# Nanobody variants against a bacterial ribosomal protein S18-alanine N-acetyltransferase

Target, ribosomal protein S18-alanine N-acetyltransferase: MRKPAPRLAEGFRARFRTWELQAEPYGPEHLPAVLALEDACFAAPWSEQLLREEAQPRSHAWNLVVRVDGAVRAFLFNWVVLDEMHLLNFAVDPPLQGRGIGGFLMDWMLAEAARNGYRRVSLEVRASNESAIALYTSRGFRRVFVRKGYYTDNDEDALIMVCDLEAPDAR

Starting nanobody, numbered sequentially along the chain: EVQLVESGGGLVQAGGSLRLSCVASGIDLSKSINAWYRQPPGNERDWVATIIGLFTYYADSVKGRFTVSRDNAKNTLYLQMNSLEPEDTATYYCWDNYANIWGQGTLVTVSS

In silico complex, binder last:
Amino acid sequence: MRKPAPRLAEGFRARFRTWELQAEPYGPEHLPAVLALEDACFAAPWSEQLLREEAQPRSHAWNLVVRVDGAVRAFLFNWVVLDEMHLLNFAVDPPLQGRGIGGFLMDWMLAEAARNGYRRVSLEVRASNESAIALYTSRGFRRVFVRKGYYTDNDEDALIMVCDLEAPDAR
Amino acid sequence: EVQLVESGGGLVQAGGSLRLSCVASGIDLSKSINAWYRQPPGNERDWVATIIGLFTYYADSVKGRFTVSRDNAKNTLYLQMNSLEPEDTATYYCWDNYANIWGQGTLVTVSS
């Protein structure tokens, strides 16, 4: 019997170190801030049109923006299918990078997925992105595959990484 | 060699407490998701508790009585079990997601 899709949290409030963090659903009112984060964080950012489309409610999307002391400084965009989650896009404002915020947000996202019955989270990352790979590895992701020439801007390989949220052989 | 070794099980009276330990070698628990499972006699292995970074989650049957924690300096996962009931009688296993390995288990027997 197929279960209905689990209901993922629409956000959270937490204090982390010296920061007040508040996650909330990504919507059209956040577009200017998310555009700025995309441009600041990525060499090949998502287009404004794609970000505008992603701001619309969708049953397969779990897209959050994160306020740090009141200002949107991070986001996590996910698609979900059945009991699996795919992290599509994740950014933390460059001045805040390297301070543990990314790890906290990743842990929260993984815990929320686990609580709602998702069995794994997957992502693609540029092979050259050592800091992102280190972050994901430190949060239980492992490399499972290399997709040659995946990034068309420079023919860079992608690492496919997976985090198992429950023991595969417990079922 | 990568190993998880559980300890701290034993016989305890209903209402009592035990603390289980799971010591890891060959892997760094601070970079993993870890969980406790239990297998009651004659039954399948059931999920008990999970720790992901600063977050913890529990099966409904143990909420408020059990606490999972991790000491990264000792590379050790813990399960504090309070207000034990005879239905908690089981072999308890720790699990690590990065290496996808189990310990050998530690038996907890709760007498009425």

Every structure and binding outcome here comes from computation rather than experiment.

## The three CDR loops

Step 1 swaps I to L at position 33, L to A at position 54 and N to R at position 100. In the starting template, I33 grazes target residues C163 to L165, L54 rests on target F104, and N100 on target P168. The variant's predicted grip on the target loosens sharply. It cannot be placed reliably, no single swap can be blamed, and the template stands.

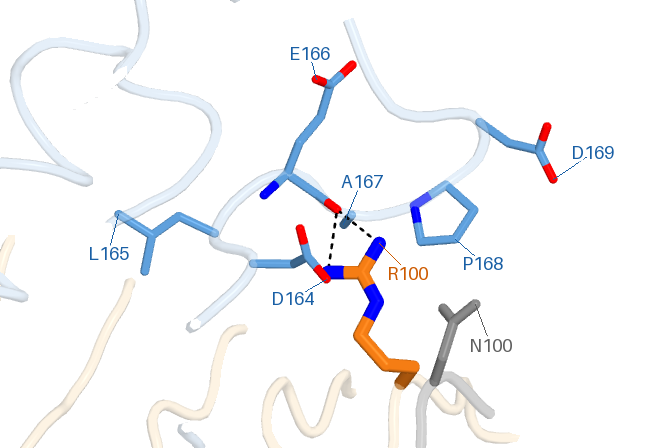
N to R at position 100 near target D164 to D169, with the old side chain gray, the new one orange and target residues blue. In every panel, a dashed line is a polar contact in that particular model; the description keeps to bonds found in a majority of the models.

Step 2 swaps S to F at position 30, I to Y at position 52 and L to P at position 54. S30 skims target S138, while I52 lies against D107, L110 and A111 on the target helix that also meets L54. Compared with the template, this set is predicted to reduce affinity greatly, and it is dropped. No dependable complex emerges; the bulky rings or the proline's rigid backbone could be responsible.

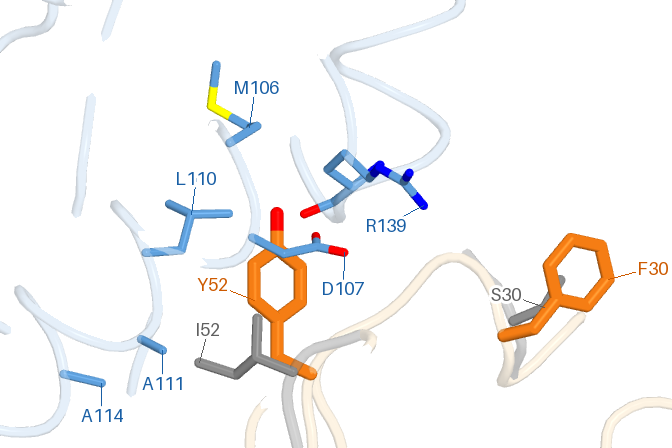
I to Y at position 52 and S to F at position 30, laid onto the template's pose near target D107, L110, A111 and R139.

Step 3 swaps S to Y at position 32 and Y to E at position 57. S32 brushes target G140, and Y57 leans on target R115. The modelled interaction suffers badly, leaving no trustworthy binding geometry, and neither swap is kept. Glutamate might complement the arginine, but the accompanying tyrosine prevents a separate test.

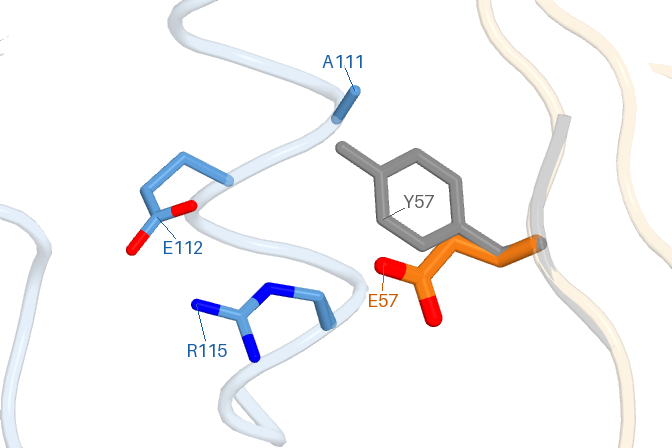
Y to E at position 57, laid onto the template's pose near target A111, E112 and R115.

## CDR1 at the end of a target helix

Step 4 swaps only S to G at position 32, where serine makes light contact with target G140. Following this swap, the target is expected to be bound better than by the template, so G32 is carried forward. Glycine touches G140 just as lightly. The contacts do not explain the gain, though extra backbone freedom may help the loop settle.

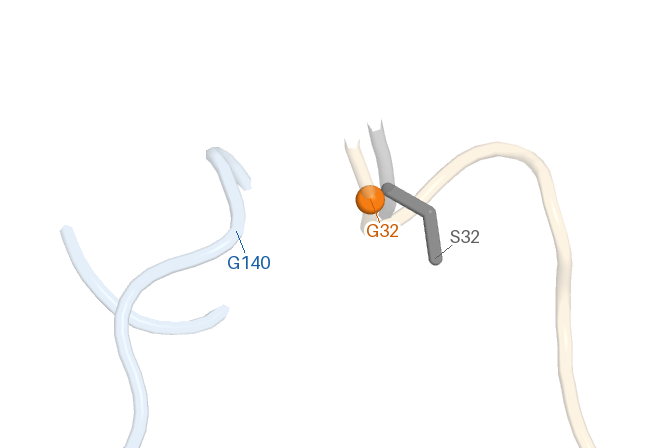
S to G at position 32 beside target G140.

Step 5 swaps K to D at position 31. K31 sits against target S138 and forms a backbone-to-backbone hydrogen bond with target G140. Predicted recognition of the target is far poorer, and the template keeps its lysine. With no reliable placement for the variant, the cause is unclear.

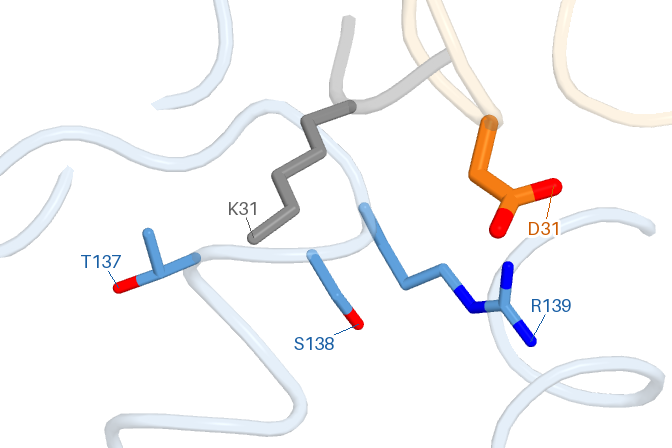
K to D at position 31, laid onto the template's pose near target T137, S138 and R139.

## CDR3 and CDR2 along the target's strands and helix

Step 6 swaps N to Q at position 100, where the CDR3 asparagine rests on P168 in the target's tail. The computed grip tightens, and this variant becomes the template. Q100 lies against target R142 and hydrogen-bonds to target D164. Its extra methylene probably brings the amide within reach of these strand residues.

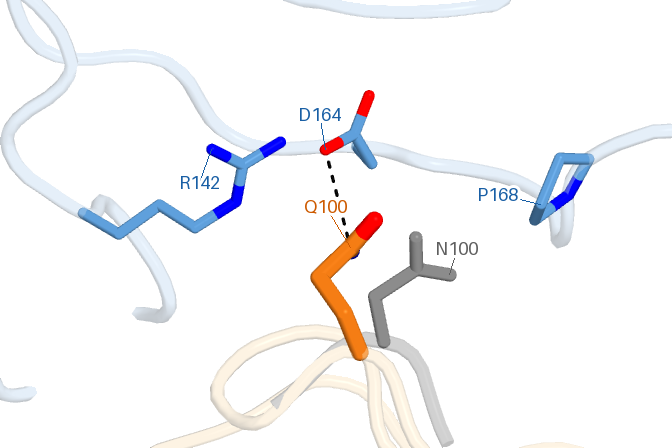
N to Q at position 100 with target R142, D164 and P168.

Step 7 swaps L to E at position 54, the CDR2 residue touching target F104. Compared with the template, the swap is predicted to roughly preserve affinity, and it is not adopted. E54 gives up F104 and only grazes target D107, suggesting that the leucine's hydrophobic contact contributes little.

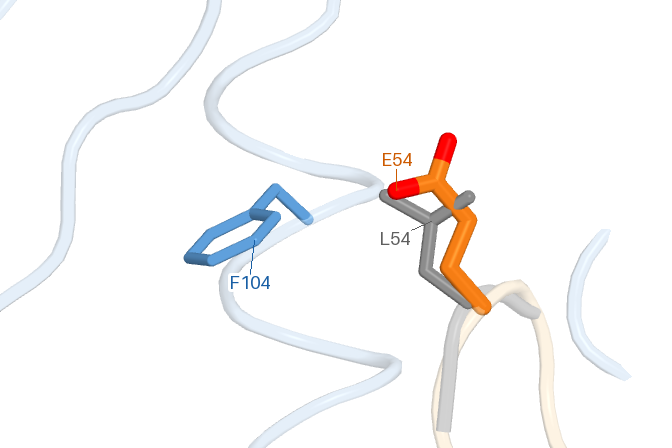
L to E at position 54 beside target F104.

Step 8 swaps Y to L at position 57, N to G at position 97 and Y to K at position 98. In the template, Y57 covers target A114 and R115, N97 hydrogen-bonds to the backbone of target D164, and Y98 spreads over target T137 and G140 to R142. The predicted interaction benefits, and all three swaps are carried forward.

L57 keeps the same partners, G97 only brushes target G140 and R142, and K98 rests on G140. Binder K31 loses its backbone hydrogen bond and now lies against the like-charged target R139. Binder R45 loses a backbone bond to target R171, and binder W95 leaves target P168. These mostly reduced contacts do not account for the gain, and no swap can be credited alone.

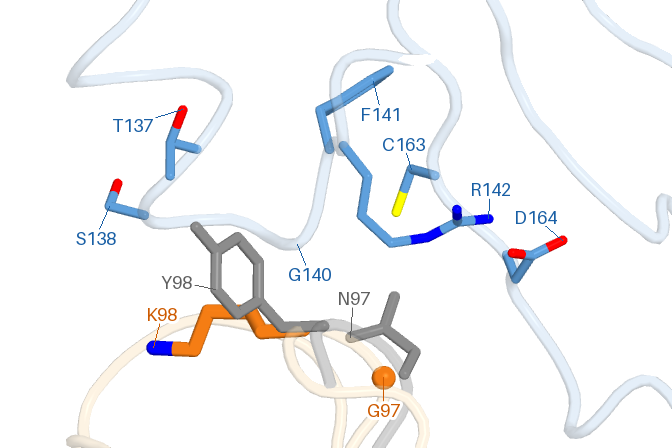
Y to K at position 98 and N to G at position 97 near target T137, G140, R142 and D164.

## CDR1 and CDR2 around target L165, D107 and R139

Step 9 swaps I to G at position 33, where isoleucine now sits against target C163 and L165. Following this swap, the target is expected to be bound far worse, so I33 stays. G33 makes no lasting target contact, and a regained hydrogen bond from binder Q100 to target D164 does not compensate. Removing the side chain probably leaves a hydrophobic gap.

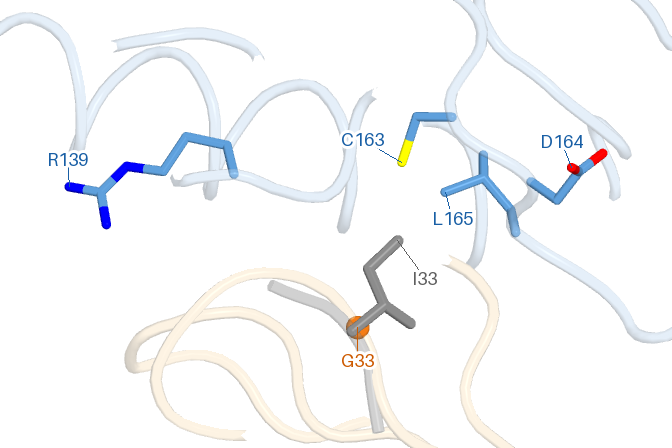
I to G at position 33 near target R139, C163, D164 and L165.

Step 10 swaps G to S at position 53, which lightly touches target D107. Modelled recognition is poorer, and the template is unchanged. S53 presses against D107 and hydrogen-bonds to it, but crowding or the loss of glycine's backbone freedom may cost more than the bond returns.

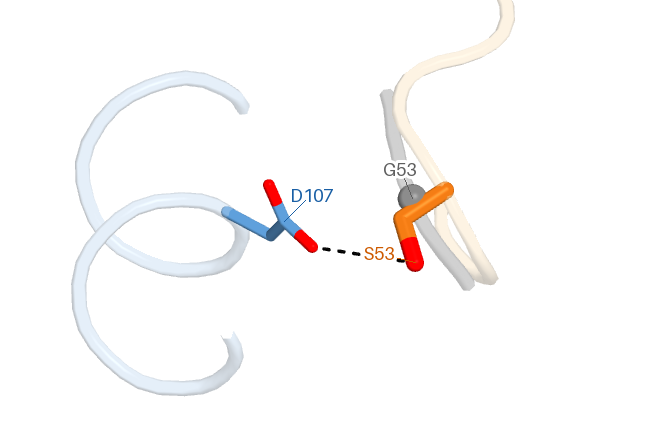
G to S at position 53 beside target D107.

Step 11 swaps K to D at position 31 and Q to R at position 100. K31 lies against target S138 and the positively charged R139, and Q100 against target R142. The grip is predicted to tighten, and both swaps enter the template.

D31 keeps these partners and forms a salt bridge with R139, while R100 stays on R142 despite their like charges. Binder K98 gains contact with target S138 and a hydrogen bond to its backbone, and binder R45 recovers its bond to target R171. Turning repulsion into attraction at position 31 is a plausible contributor, although it is not isolated. The same swap alone fares badly in step 5, so its value seems to depend on the surrounding sequence.

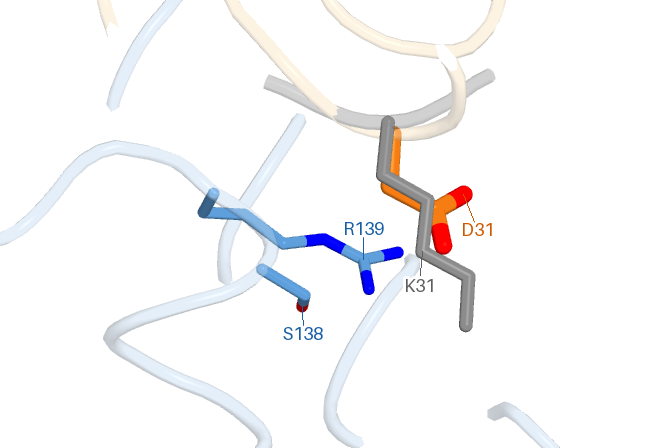
K to D at position 31 beside target S138 and R139.

Step 12 swaps G to V at position 53, again next to target D107. Compared with the template, valine is predicted to reduce affinity severely, and G53 is retained. No credible complex forms in the model. Together with the serine result, this suggests a tight spot that takes a branched side chain especially poorly.

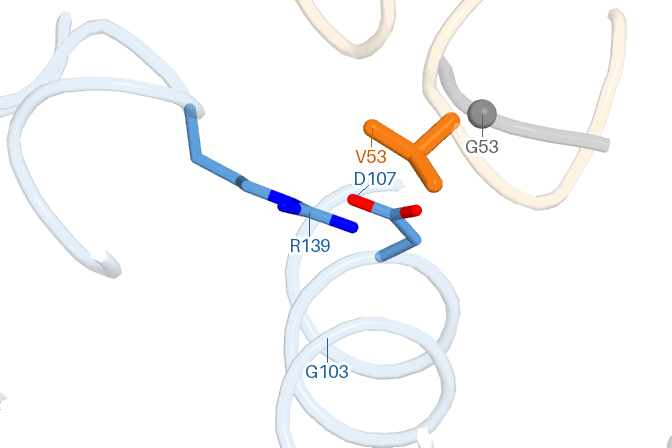
G to V at position 53, laid onto the template's pose near target G103, D107 and R139.

Step 13 swaps D to G at position 31 and G to L at position 32. D31 holds the salt bridge to target R139, and G32 skims target S138 and R139. The computed interaction suffers, and the pair is discarded. Both new residues make only glancing contacts. Binder I33 leaves target L165 as binder W95 reaches it, and binder K98 shifts from target S138 to G140. The lost bridge, the added bulk or both may be responsible.

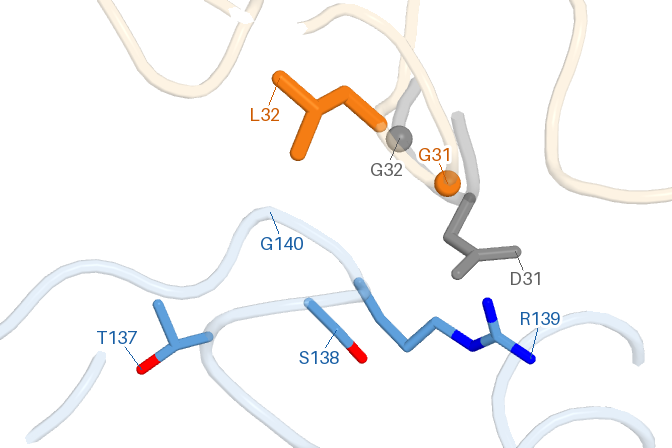
D to G at position 31 and G to L at position 32 near target T137 to G140.

## CDR2 on the target helix, with the flanking loops

Step 14 swaps I to R at position 52, which sits on target D107, L110 and A111. Following this swap, the target is expected to be bound much worse, so I52 stays. The variant has no well-defined placement. Arginine could in principle pair with D107, but a long, charged side chain probably fits poorly against L110 and A111.

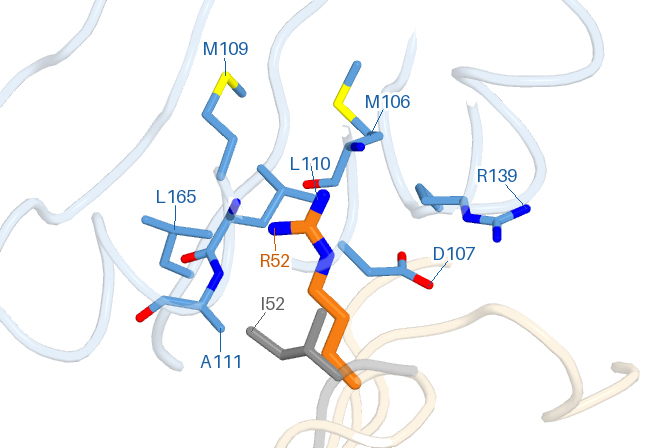
I to R at position 52, laid onto the template's pose near target D107, L110, A111 and R139.

Step 15 swaps F to V at position 55, whose ring lies across target F104, D107, W108 and A111. Predicted recognition is far poorer, with no reliable docked arrangement, and F55 is kept. Valine is also hydrophobic, but is likely too short to cover this aromatic patch.

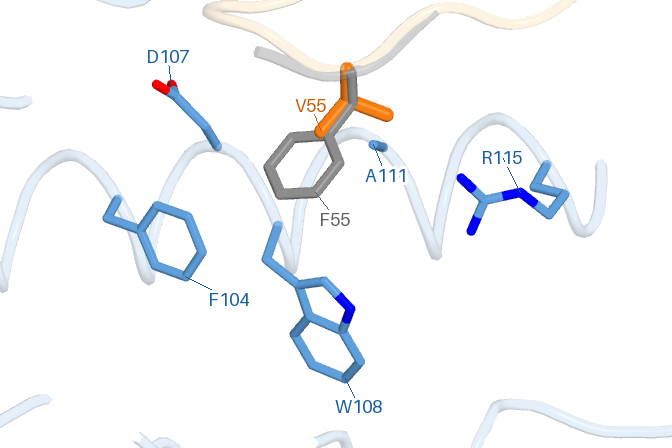
F to V at position 55, laid onto the template's pose near target F104, D107, W108 and A111.

Step 16 swaps D to G at position 31, G to R at position 53 and K to Q at position 98. D31 pairs with target R139, G53 brushes target D107, and K98 hydrogen-bonds to the backbone of target S138. The modelled grip loosens greatly, and the template stands.

R53 forms a salt bridge with D107 but also approaches the like-charged R139, which has lost its aspartate partner. Q98 hydrogen-bonds to the backbone of target T137 and F141, and binder L54 leaves target F104. The decline fits the apparent preference for glycine at position 53, though the three effects cannot be separated.

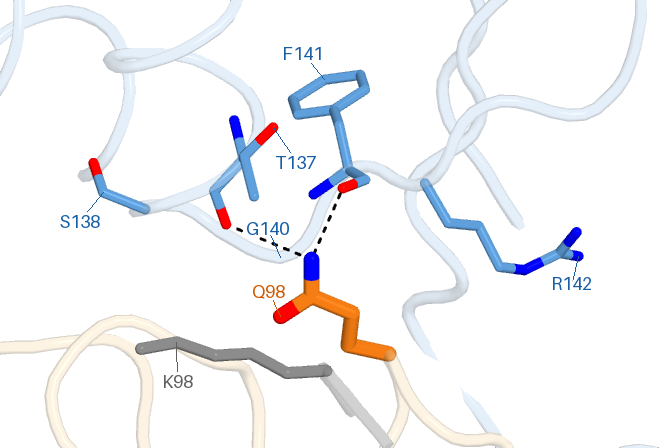
K to Q at position 98 near target T137, S138, G140, F141 and R142.

## The complete interface

The best design comes from step 11 and carries D31, G32, L57, G97, K98 and R100. It is predicted to bind far better than the starting nanobody, with a confidently modelled interface.

Final nanobody: EVQLVESGGGLVQAGGSLRLSCVASGIDLSDGINAWYRQPPGNERDWVATIIGLFTLYADSVKGRFTVSRDNAKNTLYLQMNSLEPEDTATYYCWDGKARIWGQGTLVTVSS

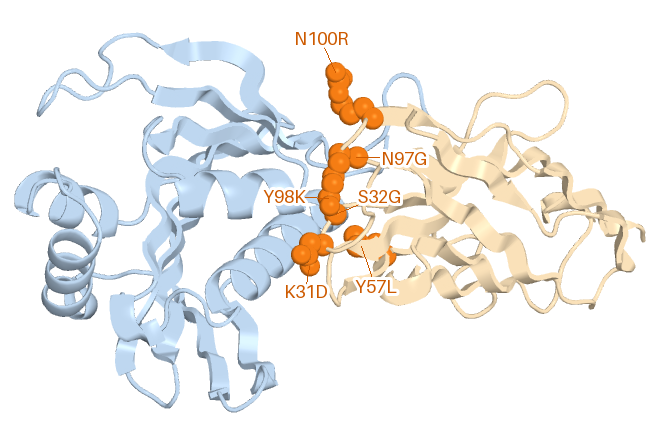
The whole final complex, with the target pale blue, the binder pale orange and side chains that differ from the start as orange spheres.

The predictions favor a hydrophobic CDR2 face on the target helix from F104 to R115, with a compact aliphatic residue at binder position 52, an aromatic ring at 55 and glycine at 53. Position 54 tolerates glutamate, and leucine serves at 57. In CDR1, they favor a hydrophobic side chain at 33 against target L165 and glycine at 32. Aspartate at 31 pairs with target R139, but is favored only alongside the later swaps.

In CDR3, a long polar side chain at 100 reaches target R142, while G97 and K98 are supported only together with L57. Binder Y37, R45, W95 and W102 hold the target's tail in the model and remain untested. The predictions argue against shrinking positions 33 or 55, placing arginine at 52, or adding a side chain at 53, even one that gains a hydrogen bond to target D107.